# Mutations in an antibody Fv against NinB

The target was the NinB protein from Gammaproteobacteria.

Target sequence: MTSQTFILPPEVADRDRIADNLRAFVMAALPGKRLKVVVQEAKKRRSDEQNRYLWGVVYPTILHSGQLDGWTAEDLHEYFLGEVFGWETVSGFGRKRMRPIRRSSGLSTTDFADYIARIQQRMAELGVYVPDPNE

Starting Fv, numbered sequentially along each chain: VH: EVQLVQSGAEVKKPGSSVKVSCKASGYIFTFYGINWVRQAPGQGLEWMGEIPLYADKTFYAQKFQGRVTITADKSTSTAYMELSSLRSEDTAVYYCARGGPPGRGSGLMVYWGQGTTVTVSS VL: DIQMTQSPSSLSASVGDRVTITCRISENIYKYLAWYQQKPGKAPKLLIYAADKLQDGVPSRFSGSGSGTDFTLTISSLQPEDFATYYCQHYDYPPYTFGQGTKLEIK

In silico complex, binder last:
């Protein structure tokens, strides 16, 4: 079953109008059924665009350069998150390993711009051109 | 072609130190780790340590902790292993080996140097 | 520390024989196990990684199996050039360790 999402912006007038629509929808939805309603902070939509660019353009461009035999896009993601934002050592059950400090797929607009710039700089040093998002 | 070329054979006295180099070519040096493995005459392989090169951490086998130092010079694509306080038991062939990509594992030793014989005798 | 035990320690076989070498590990390492071949005077050569994946350039008569704590290297039809010592190695997390080796002699 699909769910319905309402985005309530912080502007009072817009929030009031959408809340009225939400109330009307909830009162009419799935008559005779129990409903679950989830309220949470809406995440920035730019993270979806960032991911499409990153996984659809950046990592494939690097992999298709032929410089990194045997690598996957997931390998590049882990490597560059660690290179740009740092590595930490994690321990469990007497074992140690390295992992990137940043593990989230959603980066702020500022963090994302920095991430892409660092990747572009690093790959340019290796002769690999990684295009900007608007190219 | 991936190549790891090690420094030449060394004869050392007990109590001294040895530093073996491993020059890498044919790949992007900082995208892979370098492992060091030794083999005493007629014996098996013994892992000494790893420098992952894409992280700021070096790992050592407990047996060698305090006597071994693994370093790298990114500008020359060369890794080094230095073993101090040498004993006759340290007589062995010392290998460097390049690890795999992060997802395959830095401890997977795909490409090996030719080996460096270190003989410790009085 | 993770302990690795190979069986047998040595073995003799004829060209064409099927040879099996086992490796038992003291902890569950899932599939992070590699097999290496070493000929006298030469560096080791990777044969199998991830327990059962054949490294590029390795003949298909070599195969690996197992997961967890018990692993096997098989040579389906032994060739004269397969005279060597074979090592298992875990590469899950440092410290990494090798088995003690299995010396394969061809009659």
């Amino acid at each position: 079953m699909t769910s319905q999402t309402f985005i309530l912006p912080p502007e009072v007038a817009d929030r009031d109008r959408i809340a009225d629509n939400l109330r009307a929808f909830v009162m009419a939805a799935l008559p005779g059924k129990r409903l679950k309603v989830v309220v949470q902070e809406a995440k920035k939509r730019r993270s979806d665009e960032q991911n499409r660019y990153l996984w659809g353009v950046v990592y494939p461009t690097i992999l298709h350069s032929g410089q990194l035999d045997g690598w996957t896009a997931e390998d590049l993601h882990e490597y560059f998150l660690g290179e740009v934002f740092g590595w930490e050592t994690v321990s469990g059950f007497g074992r140690k390993r390295m992992r990137p400090i940043r593990r989230s797929s959603g980066l702020s607009t500022t963090d994302f711009a920095d991430y892409i710039a660092r990747i572009q700089q690093r790959m340019a040093e290796l002769g690999v051109y990684v295009p900007d998002p608007n190219e | 072609e991936v190549q790891l070329v090690q420094s030449g054979a060394e004869v050392k006295k007990p109590g001294s130190s040895v530093k073996v180099s491993c020059k890498a070519s044919g790949y992007i040096f900082t995208f892979y780790g370098i492992n060091w493995v030794r083999q005493a005459p007629g014996q098996g392989l013994e892992w000494m340590g790893e420098i992952p090169l894409y992280a700021d951490k070096t790992f050592y086998a407990q047996k060698f902790q305090g006597r071994v130092t693994i370093t790298a010079d990114k500008s020359t694509s060369t890794a080094y292993m230095e073993l101090s306080s040498l004993r006759s038991e340290d007589t062995a062939v010392y290998y460097c080996a390049r690890g795999g990509p992060p997802g395959r594992g830095s401890g997977l030793m795909v490409y090996w140097g030719q080996g460096t014989t270190v003989t410790v005798s009085s | 520390d993770i302990q690795m035990t190979q069986s047998p320690s040595s073995l003799s076989a004829s060209v064409g024989d099927r040879v099996t070498i086992t490796c038992r590990i003291s902890e569950n390492i899932y599939k992070y196990l590699a097999w290496y071949q070493q000929k006298p005077g030469k560096a080791p050569k990777l044969l199998i990684y991830a327990a059962d994946k054949l490294q590029d350039g390795v003949p298909s008569r070599f195969s690996g199996s197992g997961s967890g704590t018990d692993f096997t290297l098989t040579i389906s039809s032994l060739q004269p050039e397969d005279f060597a010592t074979y090592y298992c190695q875990h590469y899950d997390y440092p410290p990494y360790t090798f088995g003690q080796g299995t010396k394969l002699e061809i009659k």

All structures and binding changes were computed predictions, not laboratory measurements.

## Heavy-chain I28T

Heavy-chain Ile28, in CDR-H1, lay against target Leu68 and Leu126. The predicted effect of I28T on binding was unfavorable. Threonine reached only Leu126, and its hydroxyl probably suited this nonpolar patch poorly. The starting design remained the incumbent.

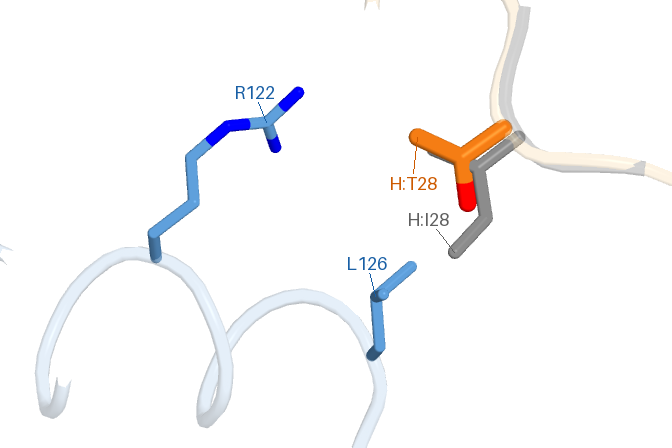
Heavy-chain I28T near target Arg122 and Leu126, with the old side chain gray, the new one orange and target residues blue. Here and below, any dashes link polar atoms that lie close in one sampled model; the text goes by what most predictions agree on, which may be fewer bonds.

## Heavy-chain T30I/P101D

Heavy-chain Thr30 hydrogen-bonded to target Arg122, and Pro101 in CDR-H3 touched target Trp71. T30I/P101D appeared inconsequential for predicted binding and was not kept. In a shifted pose, isoleucine met target Tyr79, Arg122 and Leu126, and aspartate met Gly70. Gains may have offset losses, which included the heavy-chain Phe31 contact with target Arg122 and the heavy-chain Gly103 bond to target Asp75.

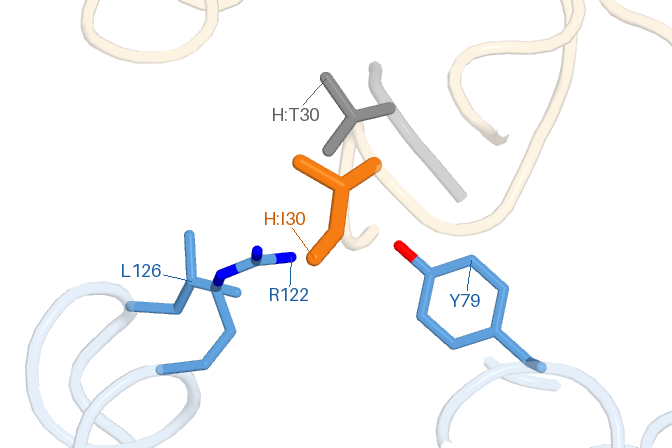
Heavy-chain T30I with target Tyr79, Arg122 and Leu126.

## Heavy-chain F31L/Y54M

Heavy-chain Phe31 nestled among target Leu68, Trp71, Tyr79, Arg122 and Leu126, while Tyr54 in CDR-H2 met target Tyr79 and Trp87. With F31L/Y54M in place, the binder was predicted to underperform the incumbent. Leucine retained only Leu126, and methionine only Tyr79. Leucine probably underfilled the pocket, although neither mutation was tested alone.

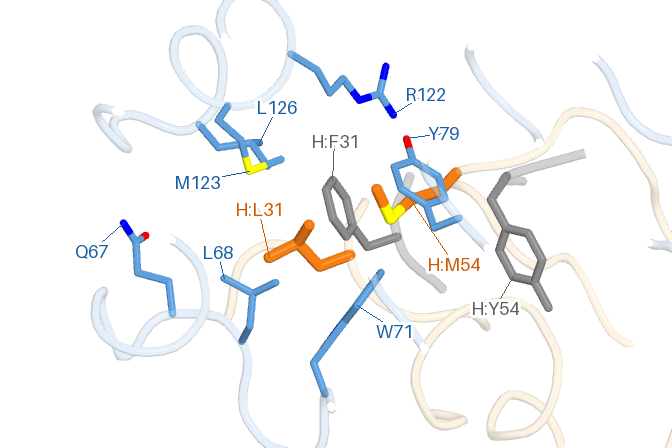
Heavy-chain F31L/Y54M with target Leu68, Trp71, Tyr79 and Leu126.

## Heavy-chain P101L

Heavy-chain Pro101 rested against target Trp71. The computed effect of P101L on binding was unfavorable. Leucine touched target Trp71 and Asp75, while heavy-chain Phe31 and Gly103 lost their respective contacts with target Arg122 and Asp75. The neutral T30I/P101D mutant shared those losses, so they did not fully explain the result.

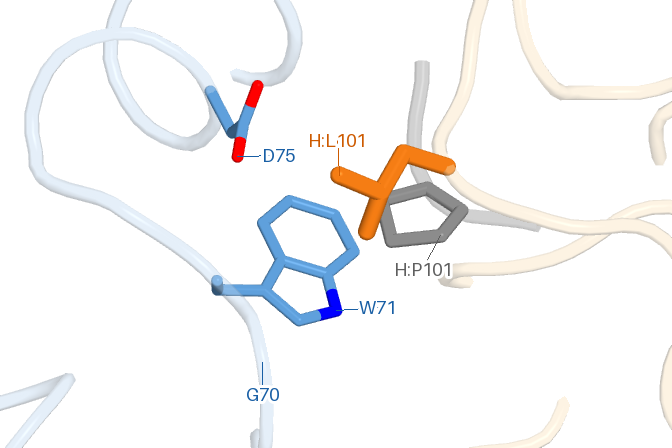
Heavy-chain P101L with target Gly70, Trp71 and Asp75.

## Heavy-chain I28L/F31D and light-chain Y93D

Heavy-chain Ile28 and Phe31 shared target Leu68 and Leu126, and light-chain Tyr93 in CDR-L3 lay along target Arg95, Lys96 and Arg97. The combination appeared severely detrimental to predicted binding. The mutant could not be placed reliably on the target. A charge in the largely nonpolar pocket occupied by Phe31 was one plausible cause.

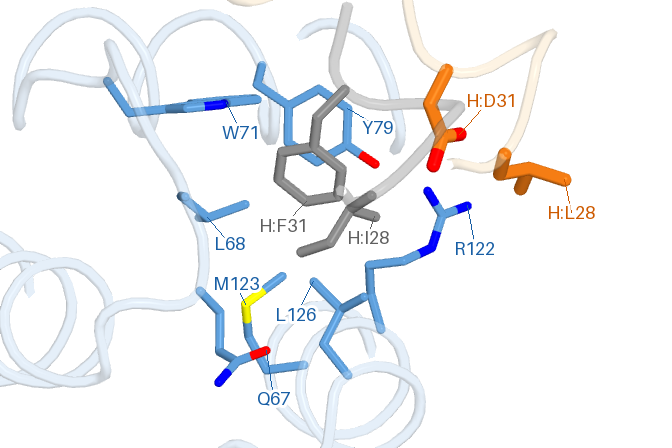
Heavy-chain I28L/F31D with target Leu68, Trp71, Tyr79 and Leu126.

## Light-chain N28Y

Light-chain Asn28, in CDR-L1, only grazed target Arg95. With N28Y in place, the binder matched the incumbent in predicted binding, and the mutation was dropped. Tyrosine stayed equally peripheral, which probably explained the indifference.

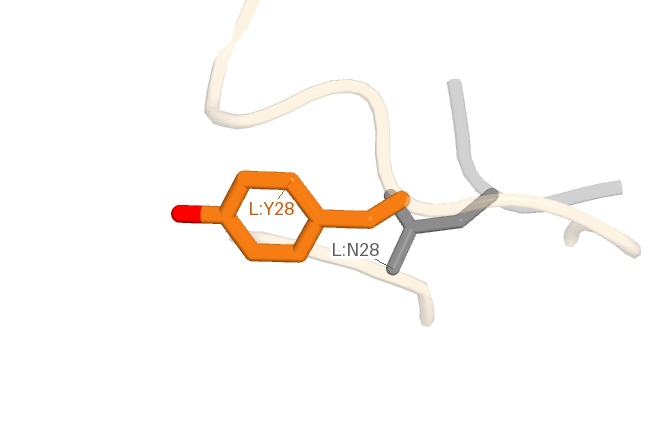
Light-chain N28Y, with no target residue close enough to draw.

## Heavy-chain I28P/G103P

Heavy-chain Ile28 contacted target Leu68 and Leu126, and the backbone of Gly103 in CDR-H3 hydrogen-bonded to target Asp75. The predicted effect of I28P/G103P on binding was favorable, and this mutant became the incumbent. Pro28 kept Leu126, while Pro103 traded the hydrogen bond for contact with target Glu78 and Trp87. Added surface and stiffer loops may have helped, but the prolines' contributions were not separated.

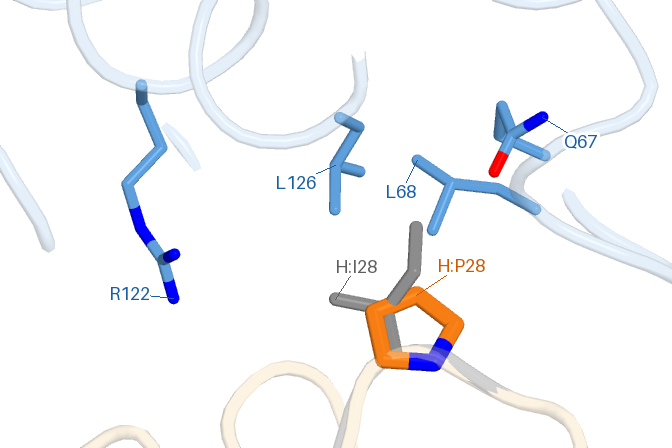
Heavy-chain I28P with target Gln67, Leu68, Arg122 and Leu126.

## Heavy-chain Y32W/R98N/R104D

Heavy-chain Tyr32 hydrogen-bonded to target Trp71 and the Asp69 backbone. In CDR-H3, Arg98 had no stable partner, and Arg104 sat against the like-charged target Arg97. Y32W/R98N/R104D appeared strongly detrimental to modelled binding. Tryptophan still touched Trp71 but made neither hydrogen bond, and asparagine remained unengaged. The lost bonds may have outweighed a new salt bridge from the aspartate to target Arg99.

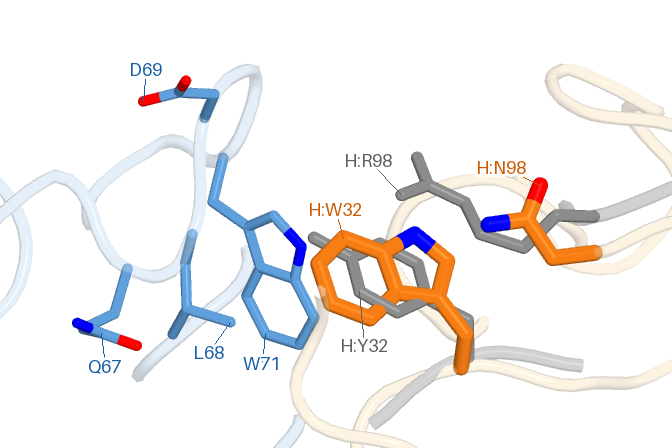
Heavy-chain Y32W/R98N with target Asp69 and Trp71.

## Light-chain P94A

Light-chain Pro94, in CDR-L3, made marginal contact with target Lys96. With P94A in place, the binder was predicted to outperform the incumbent and replaced it. Alanine formed a main-chain hydrogen bond with the Lys96 backbone, probably because it supplied the amide hydrogen that proline lacks. Heavy-chain Phe59 also gained contact with target Thr89.

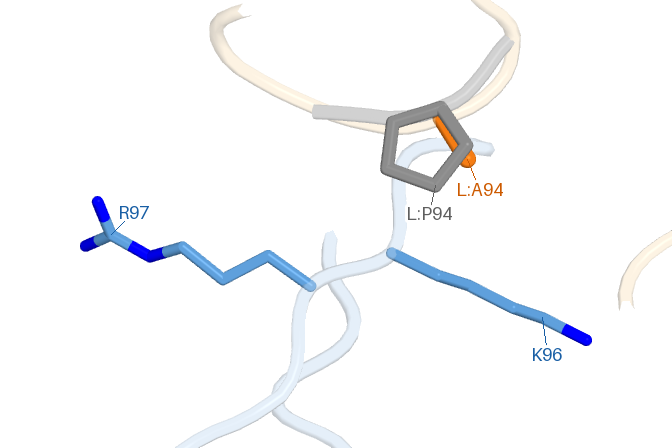
Light-chain P94A with target Lys96 and Arg97.

## Heavy-chain F31L/Y32K/F59G

Heavy-chain Phe31 and Tyr32 both engaged target Trp71, and Phe59 in CDR-H2 covered target Thr89, Lys96 and Met98. The computed effect of F31L/Y32K/F59G on binding was highly unfavorable. No dependable binding geometry emerged. Removing three aromatic rings together probably cost too much complementary surface.

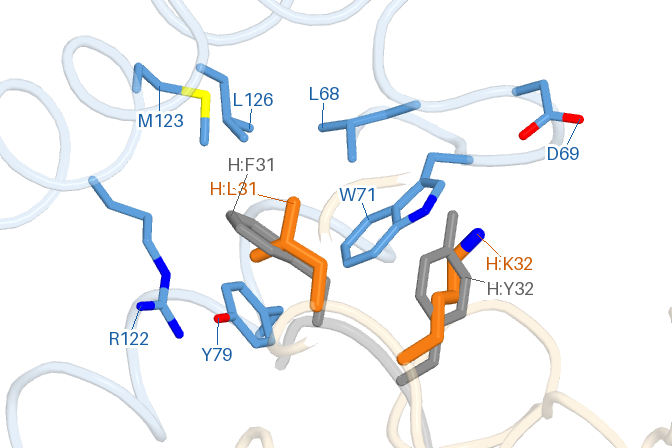
Heavy-chain F31L/Y32K with target Asp69, Trp71 and Tyr79.

## Heavy-chain Y32F/P102R and light-chain Y93Q

Heavy-chain Tyr32 hydrogen-bonded to target Trp71, which heavy-chain Pro102 also touched. Light-chain Tyr93 spanned target Arg95 to Arg97, hydrogen-bonding to the latter. The combination appeared strongly detrimental to predicted binding. Both hydrogen bonds disappeared, and the new arginine left Trp71, only brushing target Asp75, Glu78 and Met98. Any of these losses could have contributed.

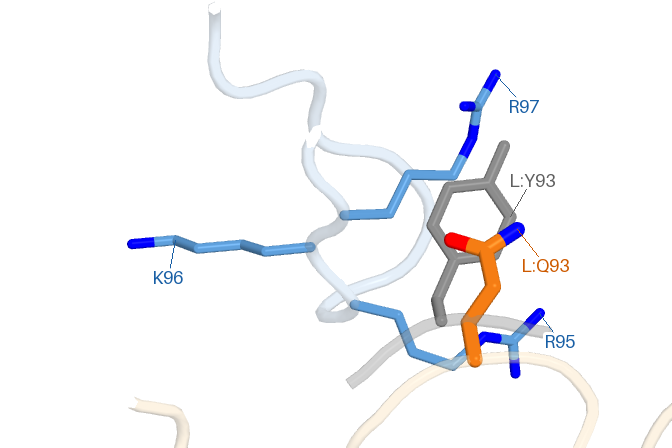
Light-chain Y93Q with target Arg95, Lys96 and Arg97.

## Heavy-chain P103I and light-chain Y93D/A94W

Heavy-chain Pro103 contacted target Glu78, Trp87 and Met98, while light-chain Tyr93 and Ala94 held the target strand around Lys96. With all three mutations in place, the binder was predicted to match the incumbent, which was retained. Isoleucine kept Glu78 and Trp87, aspartate formed salt bridges with target Arg95 and Arg97, and tryptophan preserved the backbone bond to Lys96. The new interactions apparently substituted for the old without net gain.

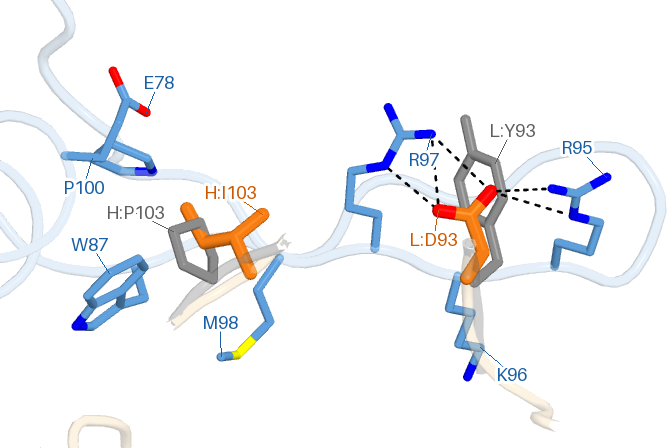
Light-chain Y93D and heavy-chain P103I with target Glu78, Trp87, Arg95 and Arg97.

## Heavy-chain K57R

Heavy-chain Lys57, in CDR-H2, leaned on target Met98. The predicted effect of K57R on binding was null, and lysine was kept. Arginine added hydrogen bonds to target Thr89 and the Trp87 backbone, which perhaps only repaid the cost of displacing water.

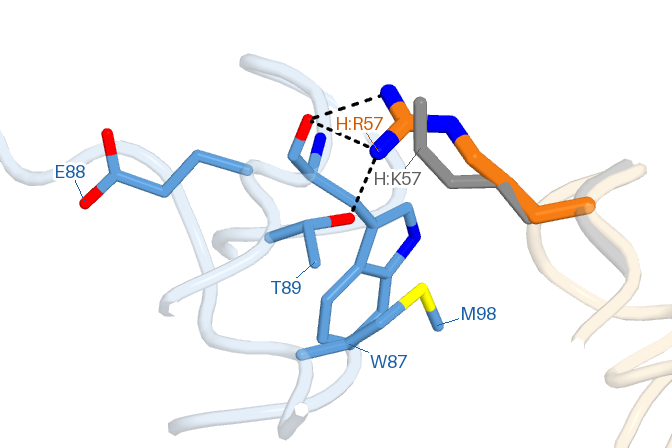
Heavy-chain K57R with target Trp87, Thr89 and Met98.

## Heavy-chain Y54A/S106A and light-chain Y32K

Heavy-chain Tyr54 touched target Tyr79 and Trp87, its backbone hydrogen-bonding to the latter. Heavy-chain Ser106 and light-chain Tyr32 had no persistent contacts. The combination appeared beneficial to predicted binding and became the incumbent.

Ala54 kept both Trp87 interactions, and the other two positions stayed unengaged. Heavy-chain Tyr32 and Arg98 gained bonds to target Asp69, and heavy-chain Arg104 moved clear of target Arg97. Reduced bulk may have let the loops settle, although no single mutation could be credited.

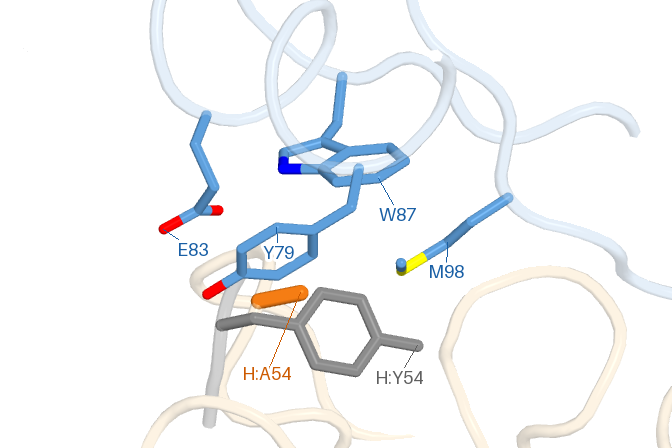
Heavy-chain Y54A with target Tyr79, Glu83, Trp87 and Met98.

## Heavy-chain Y32W/A54G

Heavy-chain Tyr32 hydrogen-bonded to target Asp69 and Trp71, and heavy-chain Ala54 held target Trp87. With Y32W/A54G in place, the binder was predicted to underperform the incumbent. Both positions lost their hydrogen bonds, and the salt bridge from heavy-chain Arg98 to Asp69 broke. The missing tyrosine hydroxyl and a looser CDR-H2 were plausible causes.

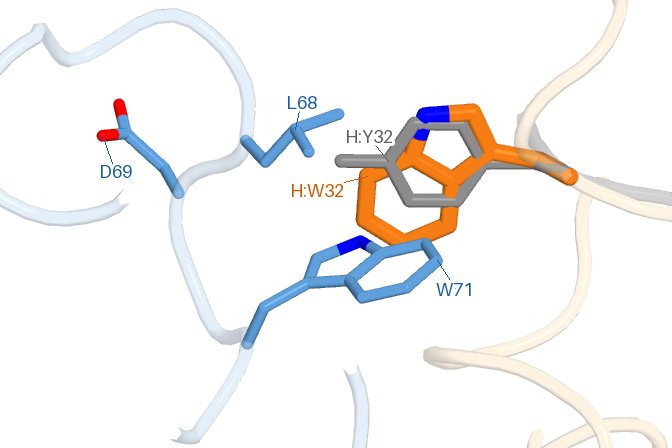
Heavy-chain Y32W with target Leu68, Asp69 and Trp71.

## Heavy-chain A54P/F59S/R104G

On the heavy chain, Ala54 bonded to target Trp87, Phe59 covered target Thr89, Lys96 and Met98, and Arg104 paired with target Glu78. The computed effect of A54P/F59S/R104G on binding was highly unfavorable. Proline met target Tyr79 and Glu83 instead of Trp87, serine scarcely reached Lys96, and glycine lost the salt bridge. These losses probably compounded one another.

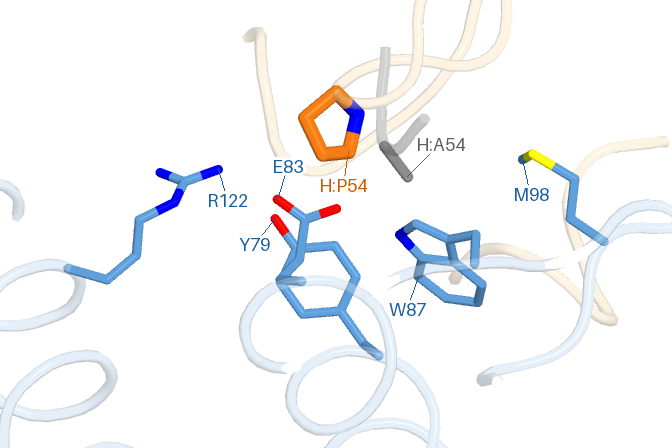
Heavy-chain A54P with target Tyr79, Glu83 and Trp87.

## Heavy-chain I28P/Y54A/G103P/S106A and light-chain Y32K/P94A

The best design carried these six mutations. Its interface was modelled with confidence, and its predicted binding was far better than that of the starting design.

Final sequence: VH: EVQLVQSGAEVKKPGSSVKVSCKASGYPFTFYGINWVRQAPGQGLEWMGEIPLAADKTFYAQKFQGRVTITADKSTSTAYMELSSLRSEDTAVYYCARGGPPPRGAGLMVYWGQGTTVTVSS VL: DIQMTQSPSSLSASVGDRVTITCRISENIYKKLAWYQQKPGKAPKLLIYAADKLQDGVPSRFSGSGSGTDFTLTISSLQPEDFATYYCQHYDYAPYTFGQGTKLEIK

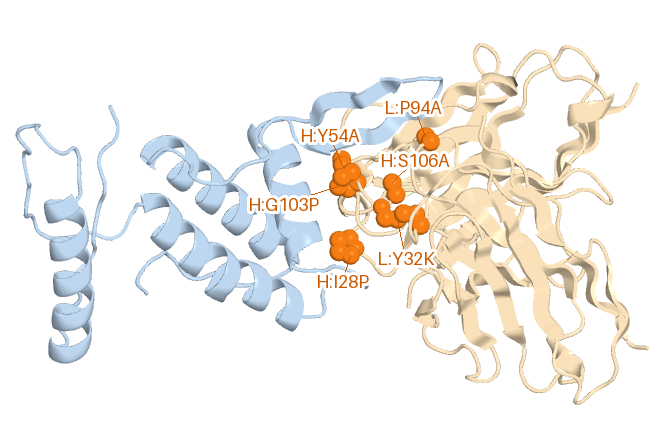
The final complex, with the target pale blue, the binder pale orange and the mutated side chains as orange spheres.

The predictions favored an aromatic anchor at heavy-chain Phe31, in the target pocket lined by Leu68, Trp71, Tyr79 and Leu126, and a hydrogen-bonding ring at heavy-chain Tyr32 facing target Asp69 and Trp71. The preferred heavy chain also placed Ala54 and Pro103 against target Trp87, Phe59 over target Met98, and Arg98 and Arg104 opposite target Asp69 and Glu78. Light-chain position 94 was best served by a free backbone amide for target Lys96, the only improvement traced to a single mutation. Light-chain position 93 accepted tyrosine or, in one combination, aspartate against the basic target strand.

The predictions disfavored heavy-chain I28T and P101L, along with every mutant that replaced heavy-chain Phe31, Tyr32 or Phe59, although those three were changed only in combinations. Extra hydrogen bonds at heavy-chain position 57 and extra bulk at light-chain position 28 brought no predicted benefit.